# Antibody variants against a DUF3820 family protein

The target was a DUF3820 family protein from Gammaproteobacteria: MAAPADPQLLLTLARPMLYGKYRGRRIIDLPEPYLVWLARSGFAAGALGQTLALAYEIKLNGLTPMVIPIINRMSE

The starting antibody Fv had heavy (H:) and light (L:) chains, each numbered sequentially: VH: QVQLVQSGAEVKKPGASVKVSCKASGYNILILTTHWVRQAPGQGLEWMGRIFALLGIKKYAPRLQDRVTMTRDTSTSTVYMELSSLRSEDTAVYYCARTAVGGRDYWGQGTTVTVSS VL: DVVMTQSPLSLPVTLGQPASISCKSSQSPSEKYPSHRPNWFQQRPGQSPRRLIYEISKRASGVPDRFSGSGSGTDFTLKISRVEAEDVGVYYCMQSVGGLLTFGQGTRLEIK

Computed backbone of the complex, before any changes:
Amino acid sequence: MAAPADPQLLLTLARPMLYGKYRGRRIIDLPEPYLVWLARSGFAAGALGQTLALAYEIKLNGLTPMVIPIINRMSE
Amino acid sequence: QVQLVQSGAEVKKPGASVKVSCKASGYNILILTTHWVRQAPGQGLEWMGRIFALLGIKKYAPRLQDRVTMTRDTSTSTVYMELSSLRSEDTAVYYCARTAVGGRDYWGQGTTVTVSS
Amino acid sequence: DVVMTQSPLSLPVTLGQPASISCKSSQSPSEKYPSHRPNWFQQRPGQSPRRLIYEISKRASGVPDRFSGSGSGTDFTLKISRVEAEDVGVYYCMQSVGGLLTFGQGTRLEIK
Repeated sequence: MAAPADPQLLLTLARPMLYGKYRGRRIIDLPEPYLVWLARSGFAAGALGQTLALAYEIKLNGLTPMVIPIINRMSE
Repeated sequence: QVQLVQSGAEVKKPGASVKVSCKASGYNILILTTHWVRQAPGQGLEWMGRIFALLGIKKYAPRLQDRVTMTRDTSTSTVYMELSSLRSEDTAVYYCARTAVGGRDYWGQGTTVTVSS
Repeated sequence: DVVMTQSPLSLPVTLGQPASISCKSSQSPSEKYPSHRPNWFQQRPGQSPRRLIYEISKRASGVPDRFSGSGSGTDFTLKISRVEAEDVGVYYCMQSVGGLLTFGQGTRLEIK
């Protein structure tokens, strides 16, 4: 498993969602239908929006099973 | 603005390898997944695989997984597709593409690879 | 493995008339994963493909409203309400399942 090109960007996926139905849940743990809905509405500006867009890309491409173990290890 | 620019045409003999590059500009390649799709003359589109540049995570079409390798160089915003043990049926135009939902897809201009004896 | 089967494979159409292209998938898209729902691509002569429709019926950015998509279960349709000269090309359906993308074999649309 290769080291991430930007580990700090990847770690942002462990941060809690700051608003909405899933407030407090890690951003990487948001359901795909919810992220799709956010994408259609437009992601918020700033760091949270960038992290949501990254989570959206990961889920859209089926990458979640590969990403979760890496984030868990980096968060320990 | 986002652009995907591919390396130039290649002529190869059977048994050789080819490595096609796809350089992204106007966007952060790290947060995108790059797909490779090829099209043999007069034929339809065939998905070859994809690479997620941030983590270097790849998935290859099962038909090609023993011969295809995808890599990235984040310092030059470039991804690569290498196909080994070339056969005449590998003659095709090879495209890189960024897939997006709700937004505009971006496709490279295509790279013609000709495999002939 | 998912197989996407298009019909017809060749579609001559009179300018200004409607066109319809069918795509059948061997596997239903997941209701949990919108990203698995079928897409439609257009490839004009000599050009790279472009996405027309995603998630069965949603038009991609910049796609004219004469293009529409529909379907359910394993049966999906692309419609063009009034064919224009610029619509000549090959149309592909595509589905993503388990991280794998599968294209249909393509439908060549021509003006007769």

All structures and binding outcomes described here were predicted by computation, and none was measured in an assay.

1. The first variant made the change H:T33N in CDR-H1. H:Thr33 had hydrogen-bonded to target Glu57 and Asn61 through its side chain, and to Glu57 through its backbone as well. The calculation disfavored the variant, so the starting design stayed. No reliable binding pose emerged, leaving no new contacts to inspect. Asparagine is more polar than threonine and branches farther from the backbone, which may have suited this spot poorly.

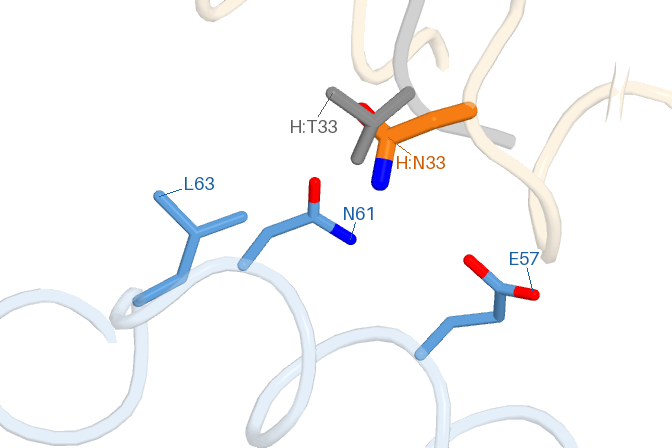
H:T33N beside target Glu57, Asn61 and Leu63, with the old side chain in gray, the new one in orange and target residues in blue. Throughout, dashed lines are the polar contacts of just the one model drawn; the text follows the consensus of the predictions, so the two can differ.

2. Next came H:K58T in CDR-H2 together with L:G98K in CDR-L3. Neither original residue had made steady contact with the target. The pair was strongly favored and became the best design so far. H:Thr58 also lacked a steady contact, but L:Lys98 rested against target Gly62. Elsewhere, H:Thr33 gained packing against target Glu57 and H:Leu55 lost target Leu10. A side chain in place of glycine plausibly extended the interface, although neither change was tested alone.

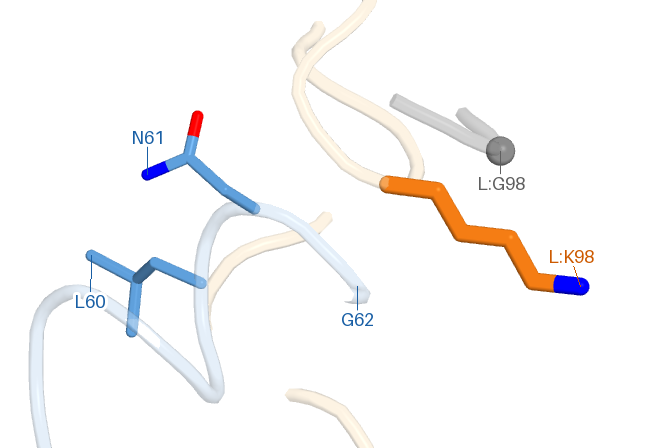
L:G98K near target Leu60, Asn61 and Gly62, with the old binder laid onto the new pose.

3. This variant combined H:L54K and H:I57V in CDR-H2. H:Leu54 had shared a backbone hydrogen bond with target Ala5 and touched target Asp6, Leu10 and Leu54, while H:Ile57 lay against target Met66. The combination was disfavored and set aside. H:Lys54 touched only target Leu9, without the backbone bond, and H:Val57 met target Leu63 instead of Met66. H:Phe52 also lost target Ile58. Placing a charge among leucines was probably costly, though the smaller valine may have contributed.

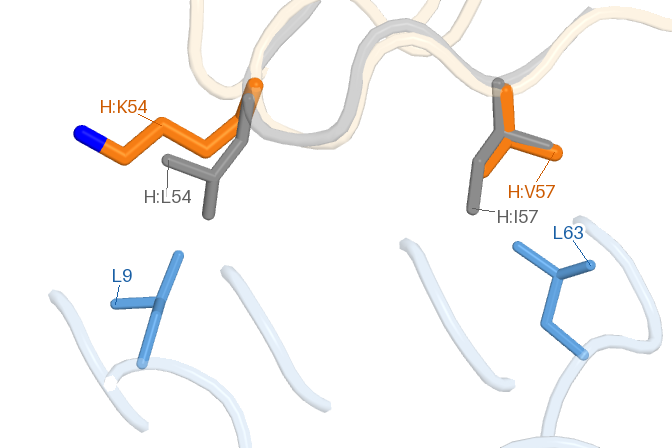
H:L54K and H:I57V with target Leu9 and Leu63, the old binder overlaid on the new pose.

4. L:Y33R replaced a CDR-L1 tyrosine that had leaned on target Glu32. The calculation preferred the tyrosine, which was kept. L:Arg33 only grazed the glutamate, despite their opposite charges. The flat ring apparently offered a packing surface that a flexible, well-solvated arginine did not replace.

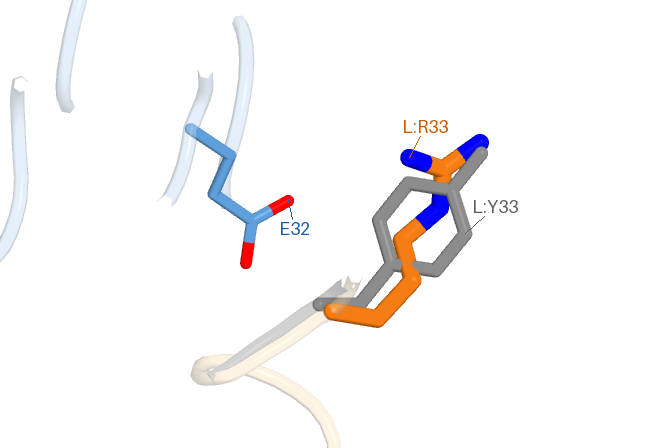
L:Y33R next to target Glu32.

5. H:I31W in CDR-H1 was paired with H:V101M in CDR-H3. H:Ile31 had contacted target Gln50 and Leu54, and H:Val101 had sat against target Ala39, Phe43 and Tyr56. This variant was disfavored, and neither change was kept. The pose shifted: H:Trp31 retained only target Leu54, H:Met101 lost target Ala39, and the backbone bond between H:Leu54 and target Ala5 disappeared. Extra bulk at either position may have pushed the antibody out of register.

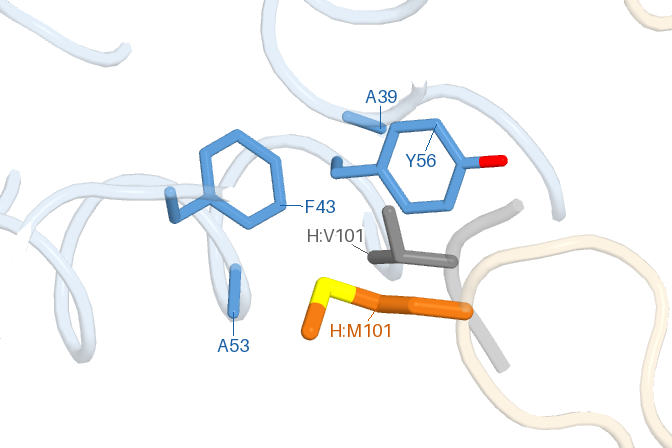
H:V101M among target Ala39, Phe43, Ala53 and Tyr56.

6. L:E31D shortened a CDR-L1 glutamate that had only brushed target Pro33. The calculation disfavored it by a wide margin, and the glutamate stayed. L:Asp31 had no steady contact, L:Pro34 lost target Glu32 and Pro33, and H:Val101 lost target Ala39. The glutamate's own faint contact did not explain so large an effect. It may instead have helped hold the loop in shape.

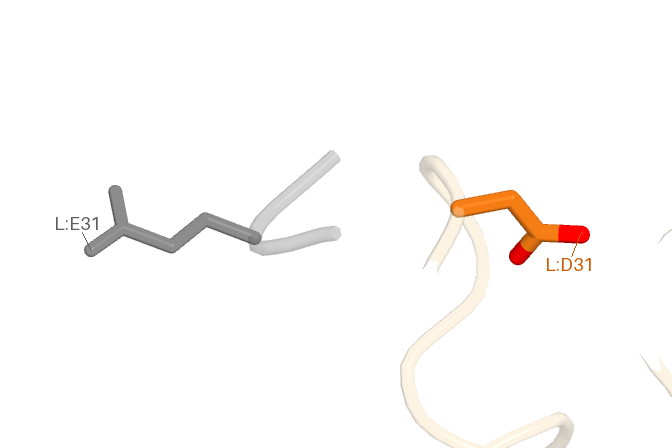
L:E31D with the old binder laid onto the new pose and no target residue near enough to draw.

7. H:T33D returned to the threonine that hydrogen-bonded to and packed against target Glu57 and Asn61. The change was heavily disfavored and dropped. The prediction gave no dependable pose, but a likely cause was a negative charge placed beside target Glu57, on a side chain shaped much like the asparagine tried earlier.

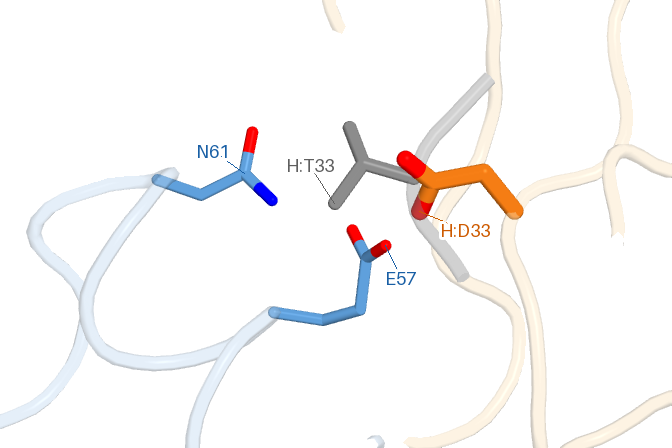
H:T33D beside target Glu57 and Asn61.

8. L:K98E reversed the charge of the lysine lying against target Gly62. The calculation had no clear preference, so lysine remained. L:Glu98 made the same contact, which suggested that charge mattered little there and that either long side chain could reach the target's loop.

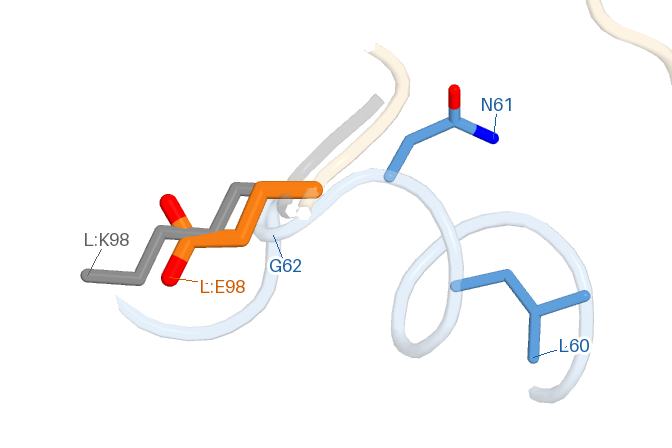
L:K98E near target Leu60, Asn61 and Gly62.

9. In CDR-H2, H:L55I altered a leucine that had touched target Pro4 and Ile70. The result was essentially a tie, and leucine was retained. H:Ile55 kept target Pro4 and exchanged Ile70 for Met1, seemingly trading one hydrophobic contact for another of similar worth.

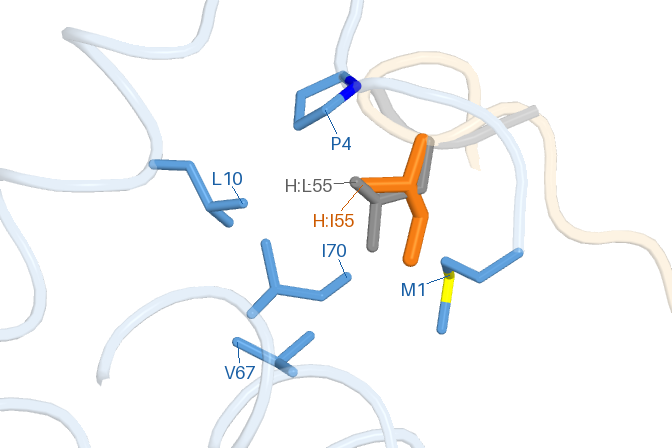
H:L55I with target Met1, Pro4, Leu10, Val67 and Ile70.

10. H:L32N and L:P34W changed the first CDR of each chain. H:Leu32 had made only glancing contact with target Glu57, whereas L:Pro34 had nestled against target Glu32, Pro33 and Val36. Neither favored nor disfavored, the pair was not carried forward. H:Asn32 remained marginal, L:Trp34 touched target Pro33 and Val36 but not Glu32, and H:Thr33 lost its packing against target Glu57. The larger ring appeared to add little, though the two changes could have offset each other.

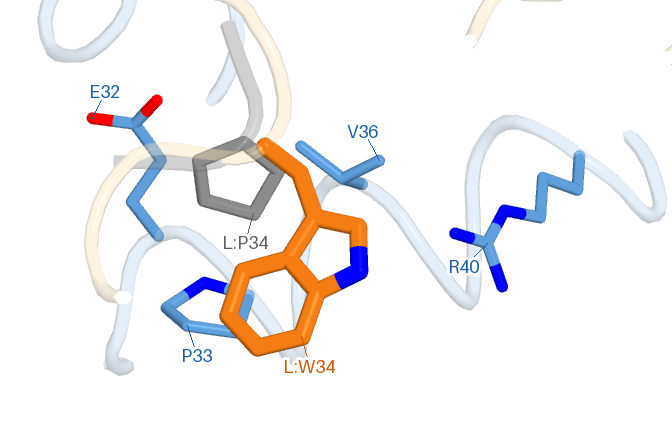
L:P34W with target Glu32, Pro33, Val36 and Arg40.

11. H:L54M revisited the leucine that contacted target Asp6, Leu10 and Leu54 and bonded through its backbone to target Ala5. The calculation favored methionine, and this became the best design so far. H:Met54 preserved the backbone bond and the contacts with target Asp6 and Leu10, while exchanging target Leu54 for Leu9. A flexible, uncharged side chain probably fitted this leucine-rich patch more comfortably.

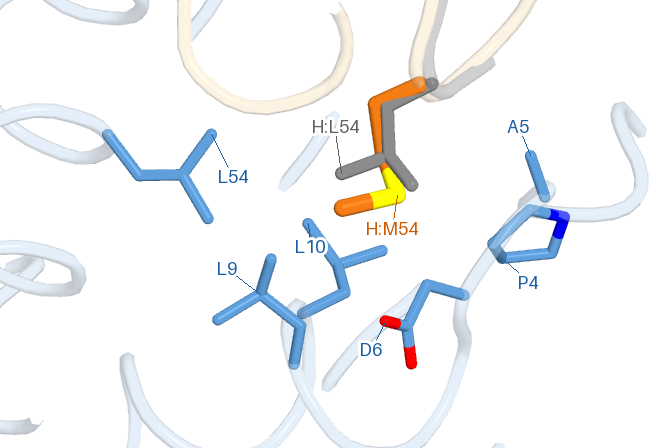
H:L54M among target Pro4, Ala5, Asp6, Leu9, Leu10 and Leu54.

12. H:G102V added a side chain at a CDR-H3 position with no steady target contact. It came out about level with the best design so far, so glycine stayed. H:Val102 touched target Ala39 and Arg40 and made a backbone hydrogen bond to target Tyr56, while H:Arg98 gained a salt bridge to target Glu57. However, H:Arg50 let go of target Asn61, and L:Lys58 stopped packing against target Arg40. The gains and losses may have cancelled.

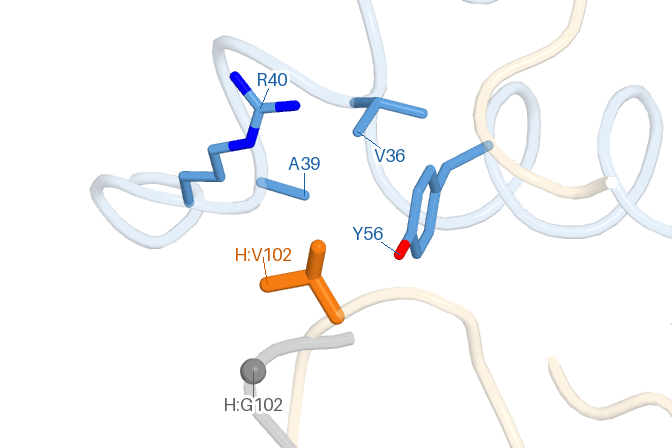
H:G102V near target Val36, Ala39, Arg40 and Tyr56, with the old binder superimposed on the new pose.

13. H:I57F put an aromatic ring where isoleucine had met target Met66. The calculation was indifferent, and the change was left out. H:Phe57 reached both target Leu63 and Met66, and H:Val101 gained contacts with target Tyr56 and Leu60. The site seemed to have room for a larger hydrophobic residue, but the added contacts brought no clear predicted benefit.

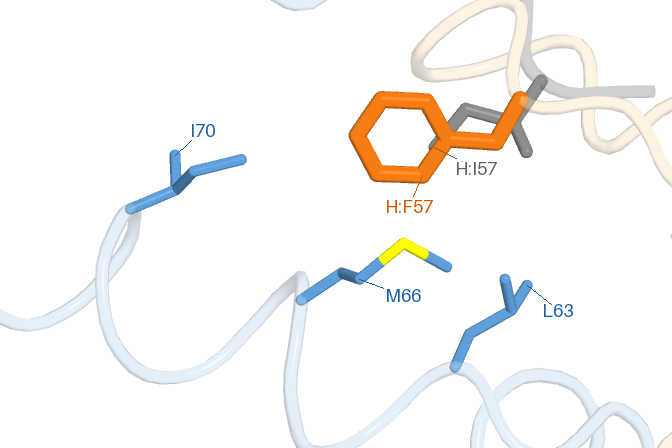
H:I57F beside target Leu63, Met66 and Ile70.

14. L:K98E was tried again, now alongside H:Met54, with the lysine still resting on target Gly62. The outcome was again neutral, and lysine was kept. L:Glu98 held the same contact. Elsewhere, H:His35 replaced H:Arg50 in a hydrogen bond to target Asn61, H:Asn28 bonded to target Gln50, and H:Arg98 paired with target Glu57. The repeat supported the inference that this position accepted either charge.

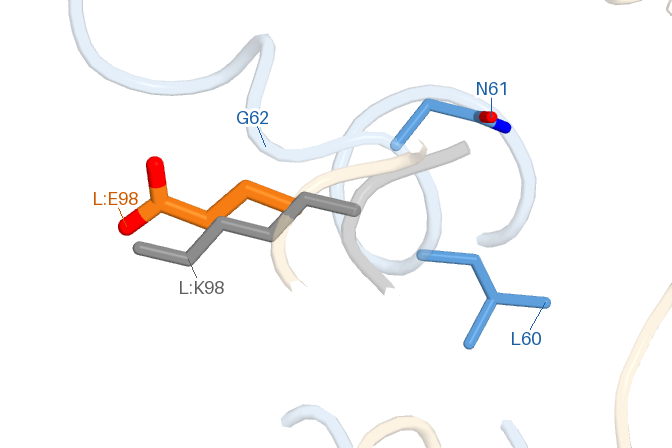
L:K98E alongside target Leu60, Asn61 and Gly62.

15. H:T33V swapped the threonine's hydroxyl for a methyl group. In the best design so far, H:Thr33 had hydrogen-bonded to target Glu57 through both side chain and backbone. Valine was favored by the calculation and carried forward. H:Val33 kept the backbone bond and packed against target Glu57 and Asn61. H:Arg98 formed a salt bridge with that glutamate and H:His35 bonded to that asparagine, although H:Arg50 and L:Gly99 each lost a hydrogen bond. Taken with the asparagine and aspartate variants, this suggested that threonine's compact, beta-branched shape had mattered more than its hydroxyl.

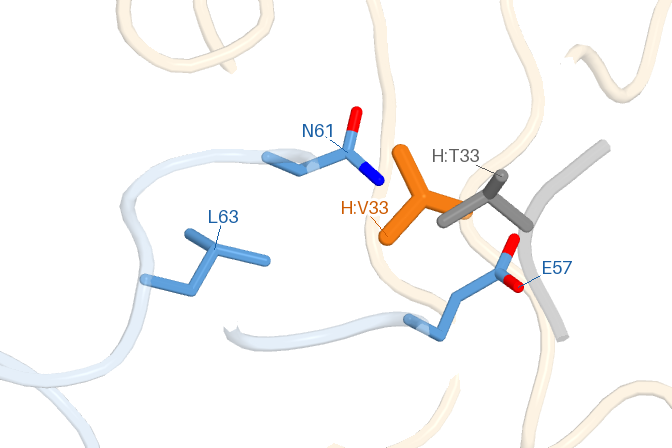
H:T33V beside target Glu57, Asn61 and Leu63.

The best design overall carried H:T33V, H:L54M, H:K58T and L:G98K. It was strongly favored over the start, and its interface was predicted with confidence.

Its sequence was: VH: QVQLVQSGAEVKKPGASVKVSCKASGYNILILVTHWVRQAPGQGLEWMGRIFAMLGITKYAPRLQDRVTMTRDTSTSTVYMELSSLRSEDTAVYYCARTAVGGRDYWGQGTTVTVSS VL: DVVMTQSPLSLPVTLGQPASISCKSSQSPSEKYPSHRPNWFQQRPGQSPRRLIYEISKRASGVPDRFSGSGSGTDFTLKISRVEAEDVGVYYCMQSVKGLLTFGQGTRLEIK

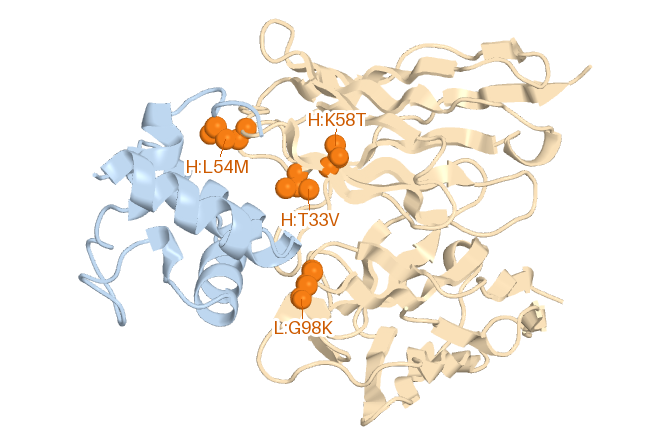
The whole final complex, with the target in pale blue, the binder in pale orange and side chains that differ from the start as orange spheres.

At target Glu57 and Asn61, the predictions favored a small, beta-branched residue at H:33, with valine the best of those tried. H:His35, H:Arg50 and H:Arg98 supplied the polar partners around it. On the target's hydrophobic face, they favored nonpolar CDR-H2 side chains, particularly methionine at H:54 against target Leu9 and Leu10, with its backbone bond to target Ala5 intact. H:Phe52 covered target Leu54, Ile58 and Leu63, while H:55 accepted leucine or isoleucine and H:57 accepted isoleucine or phenylalanine.

Across the rest of the modelled interface, the CDR-H3 backbone held target Tyr56, and L:Tyr33, L:Pro34 and L:Ser35 gathered around target Glu32. The calculation preferred tyrosine to arginine at L:33 and, by a wide margin, glutamate to aspartate at L:31. A long side chain of either charge at L:98 reached target Gly62, though its benefit was never separated from that of H:K58T.

The predictions argued against asparagine and especially aspartate at H:33. Less certainly, because the changes came in pairs, they also argued against lysine at H:54 with valine at H:57, and against extra bulk at H:31 and H:101. Added contacts alone did not ensure better predicted binding.